# Side-chain substitutions in a minibinder for dTDP-4-dehydrorhamnose 3,5-epimerase

The target was dTDP-4-dehydrorhamnose 3,5-epimerase.

Target sequence: MKIEDTAIADVKIIHLNSYSDSRGMFVETFDTRVIRNLGLENTFVQDATSVSSTKGTFRGLHFQKPPHAQTTFVRVVRGSIFDVTVDIRAGSPTFGQHVSVILNAEDWRVLYLPKGHAHGFCTLVDDCHVAYKLGDHYAPDKAGGIQLDDADLGIDWPLDPAKGIISDKDRANPCLRDLGPVFD

Starting binder sequence: GLLSRIIRNRRGEELHLMSILKQPLPTKEEMQLAKKIIKDQEKIVKKIEKAKGYTPKEKRLVKDAAQILDVLKGVLERGIAKHAARKAARAAQ

All structures and binding outcomes here are predictions from modelled interfaces, not measurements.

1. On a quick pass, changing binder arginine 60 to asparagine seemed neutral for predicted binding. Arg60, on helix 3, had rested against target Arg78, putting like charges together, whereas the shorter, uncharged asparagine only grazed it. Relief from repulsion may have been offset by lost packing. The starting sequence remained the working design.

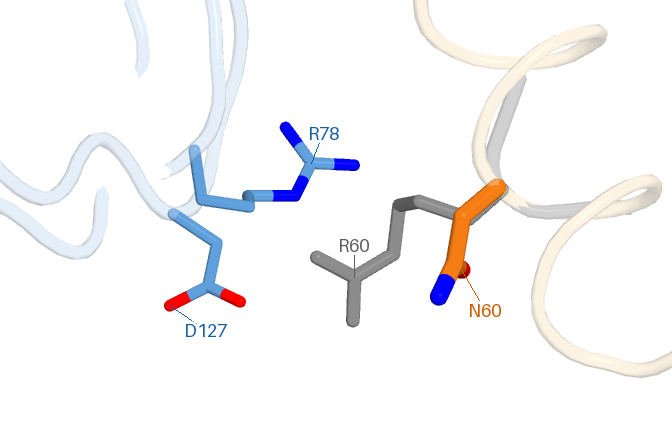
Binder arginine 60 to asparagine near target Arg78 and Asp127, with the old side chain in gray, the new one in orange and target residues in blue. Each close-up shows one of several predicted models, with close polar atoms joined by dashes; a bond that most other predictions lack is treated as absent in the text.

2. The lysine 22 to phenylalanine variant was no different from the working design in predicted binding. On binder helix 1, a hydrogen bond to target Ser100 gave way to a ring lying against target Phe82, Ile102 and Pro158. Binder Arg10 gained a salt bridge to target Glu106, but binder Met18 lost contact with target Phe82. The ring suited this nonpolar patch, yet may simply have traded one contact for another. It was not kept.

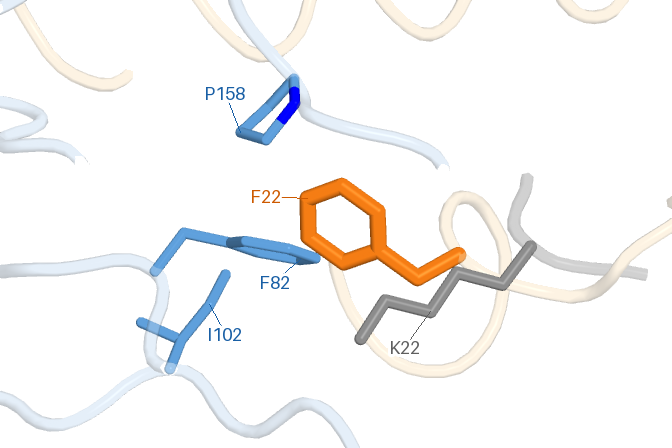
Binder lysine 22 to phenylalanine with target Phe82, Ile102 and Pro158, the old binder overlaid on the new pose.

3. Changing binder glutamine 67 to leucine probably impaired binding severely, according to the prediction. Gln67, on helix 3, had nestled against target Lys55 and Val125, with a backbone hydrogen bond to Lys55 and further hydrogen bonds to target Asp126, including its backbone. The leucine variant could not be placed reliably on the target, so its contacts were unknown. Leucine's side chain cannot form hydrogen bonds, which suggested that a polar anchor had been lost. Gln67 stayed.

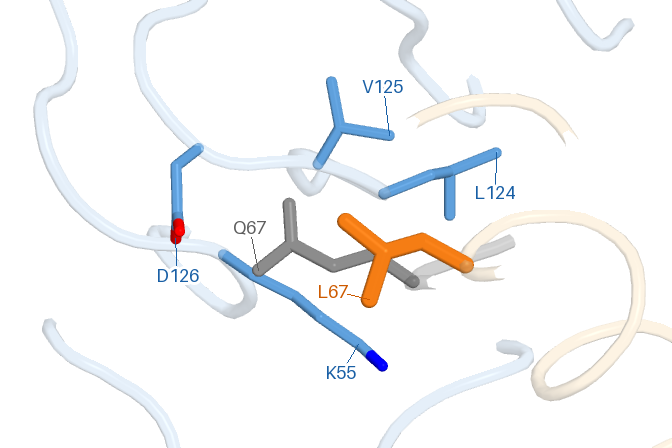
Binder glutamine 67 to leucine, with target Lys55, Leu124, Val125 and Asp126.

4. With binder arginine 78 changed to leucine, the modelled complex seemed more loosely bound. This helix 3 arginine had donated a hydrogen bond to the backbone of target Trp157, while leucine found no lasting contact. Binder Met18 also came away from target Phe82, and binder Asp64 no longer sat near the like-charged target Glu106. Reaching the target loop probably required a long hydrogen-bond donor, and the arginine was retained.

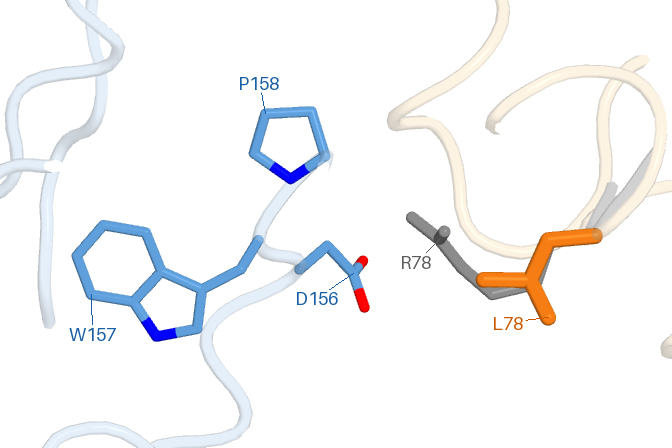
Binder arginine 78 to leucine, with target Asp156, Trp157 and Pro158.

5. At first look, binder lysine 22 to arginine seemed to leave predicted binding unchanged. The charge was preserved, but the hydrogen bond to target Ser100 was replaced by glancing contact with that residue and target Phe82. Together with the phenylalanine result, this suggested that the bond contributed little. The substitution was set aside.

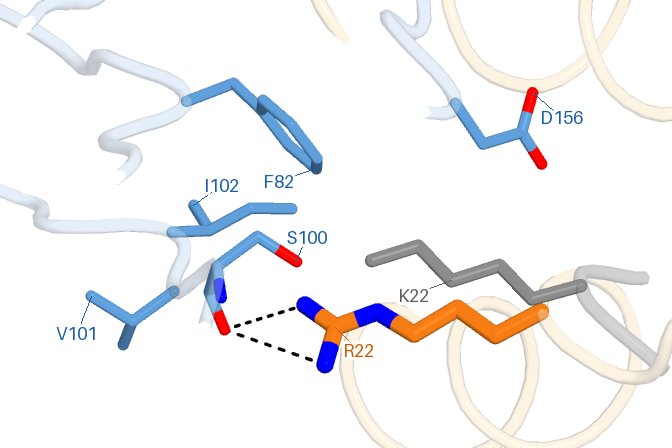
Binder lysine 22 to arginine, with target Phe82, Ser100, Val101, Ile102 and Asp156.

6. The glutamate 14 to leucine variant was predicted to be a stronger binder than the working design. Glu14, on binder helix 1, had no stable partner, whereas leucine settled against target Ile102 and Pro158. Binder Arg11 also gained contact with target Ile102, and binder Met18 with target Asp156. Covering nonpolar surface with a nonpolar side chain apparently outweighed losing the hydrogen bond from binder Lys22 to target Ser100 and the salt bridge from binder Lys82 to target Asp156. Leu14 entered the working design.

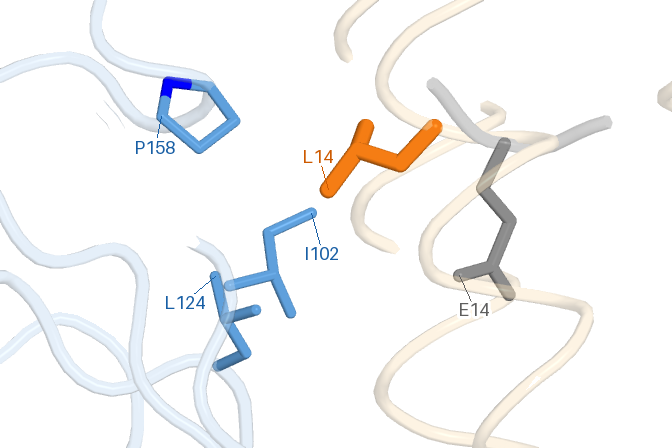
Binder glutamate 14 to leucine with target Ile102, Leu124 and Pro158, the old binder overlaid on the new pose.

7. Binder arginine 8 to lysine probably made no difference to modelled binding. Arg8, on helix 1, had lain against target Asp107 and formed a salt bridge with it, while lysine scarcely reached it. Salt bridges exposed to water often contribute little, which may have been the case here. The working design kept Arg8.

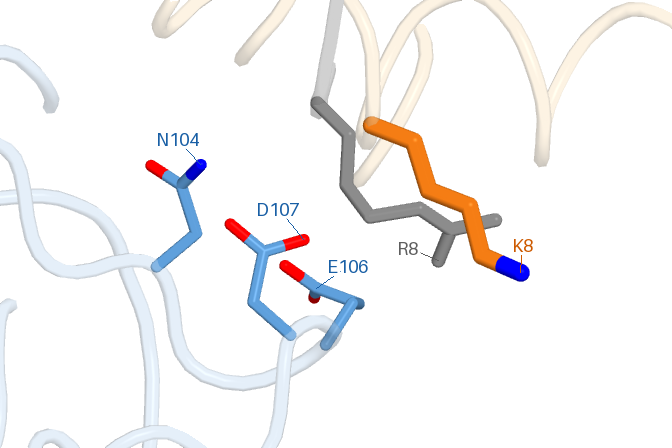
Binder arginine 8 to lysine, with target Asn104, Glu106 and Asp107.

8. With binder glutamine 67 changed to asparagine, the predicted complex seemed less tightly held. Asparagine carries the same amide on a shorter stalk. It still touched target Lys55 and Val125 and bonded to the backbone of target Asp126, but it lost the other hydrogen bonding and the packing at Asp126, along with the backbone bond to Lys55. Binder Arg11 also lost its packing against target Arg109. Read alongside the leucine result, this implied that position 67 needed both glutamine's amide and its reach. Gln67 again stayed.

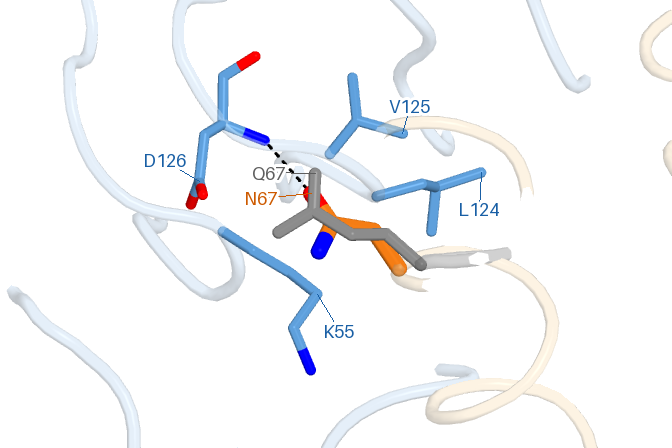
Binder glutamine 67 to asparagine, with target Lys55, Leu124, Val125 and Asp126.

9. A quick pass on binder isoleucine 7 to serine together with methionine 18 to isoleucine suggested no change in predicted binding. On helix 1, Ser7 gave up isoleucine's contact with target Asn104, and Ile18 met target Ile102 instead of Phe82, Asp156 and Pro158. The binder shifted, bringing its Arg8 against target Glu106 and its Leu15 against target Ser80. Binder Arg11 moved its salt bridge from target Asp107 to Glu106, leaving target Ile102 and the like-charged Arg109. Gains and losses may have balanced, though neither substitution was tested alone. Neither was kept.

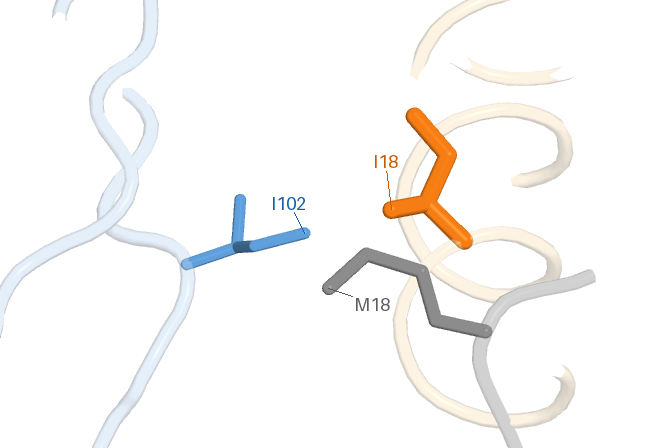
Binder methionine 18 to isoleucine with target Ile102, the old binder overlaid on the new pose.

10. Binder arginine 60 to glutamine probably had no effect on computed binding. Glutamine lay against target Arg78 without bringing a positive charge beside it. That looked chemically sensible, so the flat result suggested that the original repulsion had cost little. The working design was unchanged.

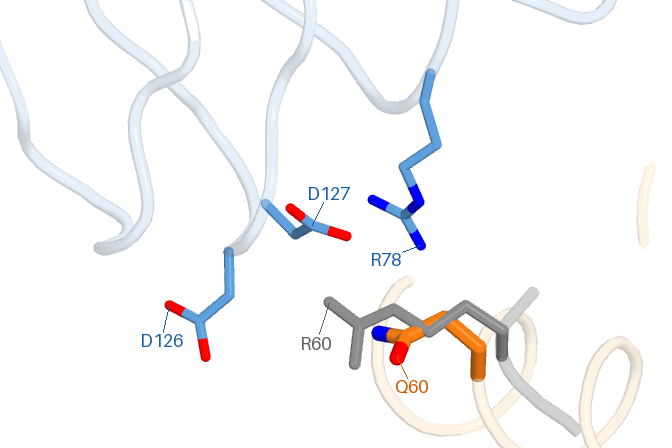
Binder arginine 60 to glutamine, with target Arg78, Asp126 and Asp127.

11. With binder arginine 60 changed to methionine, the modelled complex seemed just as tightly bound. Methionine likewise replaced the charge clash with packing against target Arg78. Binder Lys82 regained its salt bridge to target Asp156, while binder Arg11 lost its own to target Asp107. Since asparagine, glutamine and methionine all roughly matched arginine, position 60 appeared tolerant. Arg60 remained.

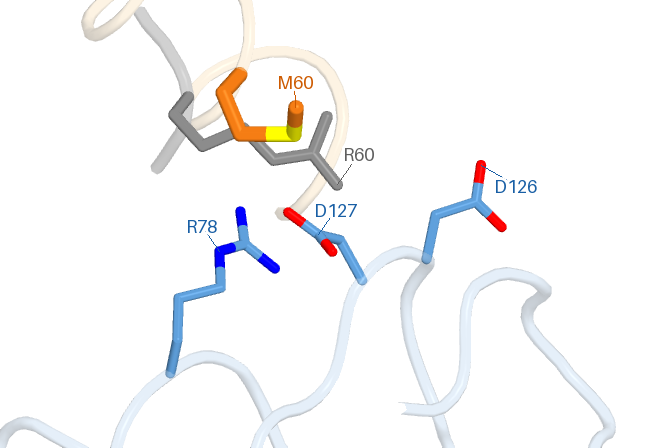
Binder arginine 60 to methionine, with target Arg78, Asp126 and Asp127.

12. The isoleucine 7 to tyrosine variant was predicted to bind about as well as the working design. Binder Ile7 had touched target Asn104, and the larger tyrosine leaned on target Glu106 instead. Exchanging one polar neighbour for another probably gave the ring little extra nonpolar surface to bury. Tyrosine was not adopted.

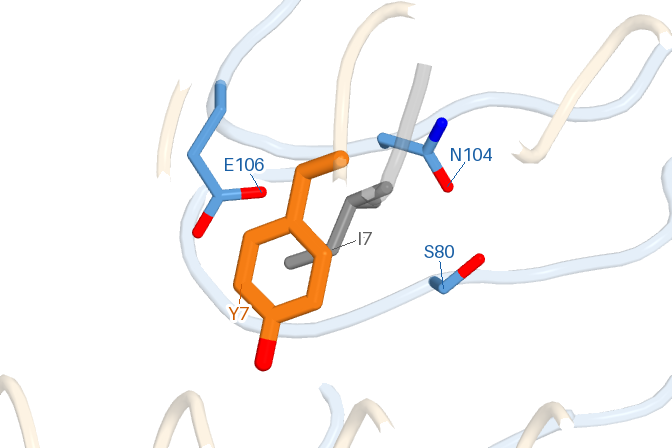
Binder isoleucine 7 to tyrosine, with target Ser80, Asn104 and Glu106.

13. Binder serine 4 to glutamate, combined with isoleucine 38 to valine, probably improved binding, according to the prediction. Position 4, on helix 1, touched target Glu106 both before and after, and position 38, on helix 2, had no persistent target contact with either side chain. The contacts did not explain the gain, and neither substitution could be credited alone. Both joined the working design.

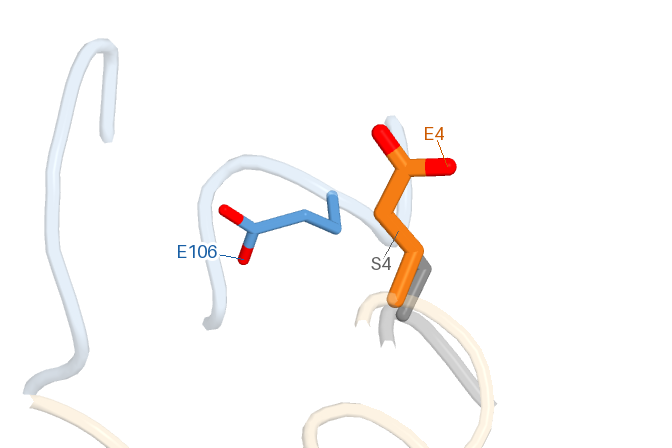
Binder serine 4 to glutamate, with target Glu106.

14. With binder leucine 14 changed to proline and isoleucine 68 to lysine, the modelled complex seemed more loosely bound. Pro14 still touched target Ile102 but no longer Pro158. Lys68, on helix 3, preserved isoleucine's contact with target Val125 and added a hydrogen bond to target Asn104. Binder Arg11 shifted its packing from target Ile102 to Asp107, and binder Arg8 lost its salt bridge to that aspartate. Proline tends to disrupt helices, and lysine put a charged residue beside nonpolar surface, so either or both could have been responsible. The pair was dropped.

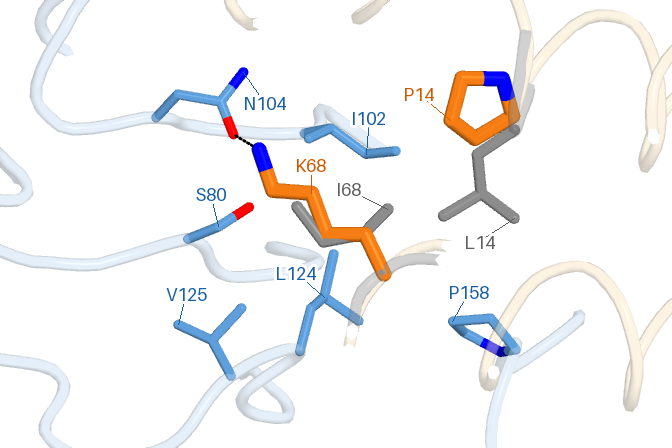
Binder isoleucine 68 to lysine and leucine 14 to proline, with target Ser80, Ile102, Asn104, Leu124, Val125 and Pro158.

15. On a quick pass, binder arginine 10 to glutamine seemed to help predicted binding. Neither side chain at this helix 1 position engaged the target consistently, and the only contact change was the loss of the salt bridge between binder Arg8 and target Asp107. That left the improvement unexplained. Gln10 was carried into the working design.

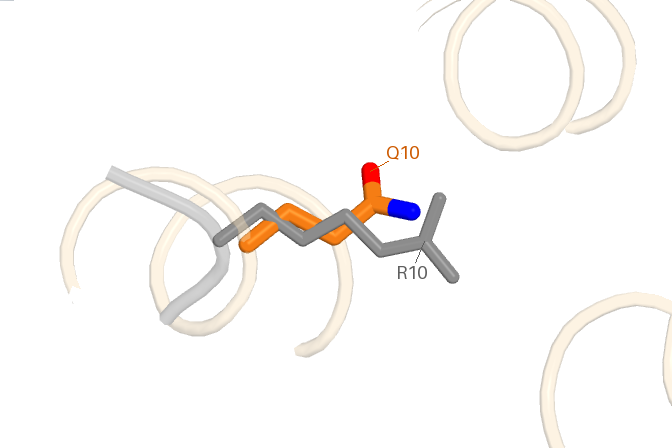
Binder arginine 10 to glutamine, with no target residue near enough to be drawn.

16. The glutamate 4 to phenylalanine variant was about level with the working design in predicted binding. The ring rested on target Glu106, as glutamate had, while binder Leu61 lost contact with that residue. Such different side chains faring alike suggested that position 4 did not depend on a negative charge. Glu4 was retained.

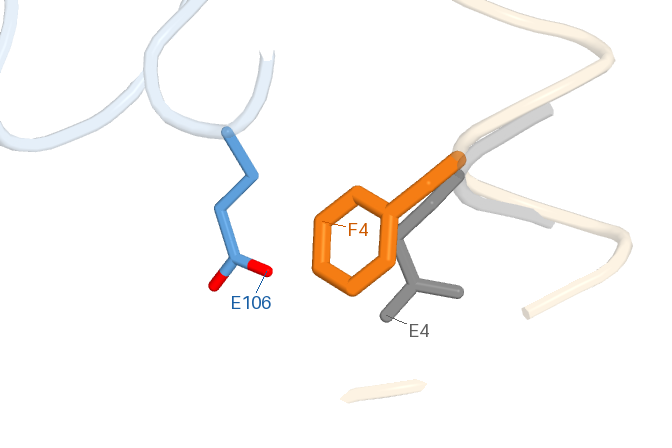
Binder glutamate 4 to phenylalanine, with target Glu106.

The best design overall was candidate 15: GLLERIIRNQRGELLHLMSILKQPLPTKEEMQLAKKIVKDQEKIVKKIEKAKGYTPKEKRLVKDAAQILDVLKGVLERGIAKHAARKAARAAQ

It carried serine 4 to glutamate, arginine 10 to glutamine, glutamate 14 to leucine and isoleucine 38 to valine. Its predicted binding was far better than that of the starting design, and its interface was modelled with confidence.

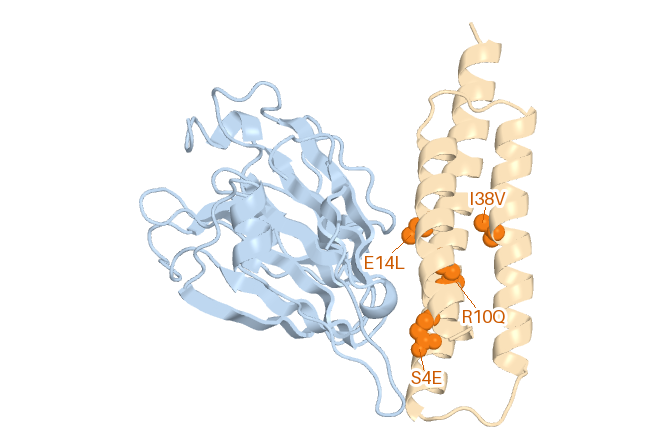
The whole final complex, with the target in pale blue, the binder in pale orange and the side chains that differ from the start as orange spheres.

Against this target, the predictions favored a binder that combined nonpolar packing with well-placed hydrogen bonds, using helices 1 and 3. On helix 3, they favored glutamine at position 67, long enough to bond fully with the target around Asp126, and arginine at position 78, reaching the target backbone at Trp157 or, in the final design, Pro158. On helix 1, they favored a nonpolar, helix-friendly leucine at position 14 against target Ile102.

Other contacts in the final model were never tested by a lone substitution, so their importance was less certain. Binder Leu15, Met18, Ile68, Val71 and Val75 covered nonpolar surface formed by target Phe82, Ile102, Leu124, Val125, Pro158 and Leu159. Binder Lys63, Asp64 and Asp70 formed salt bridges with target Asp126, Arg78 and Lys55, respectively.

The predictions disfavored shortening binder Gln67, replacing it or binder Arg78 with leucine, and combining proline at 14 with lysine at 68. They were largely indifferent to the substitutions tried at binder positions 7, 8, 22 and 60, even those that added packing or removed a charge clash. They did favor binder Gln10 and the pairing of Glu4 with Val38, for reasons the contacts did not reveal.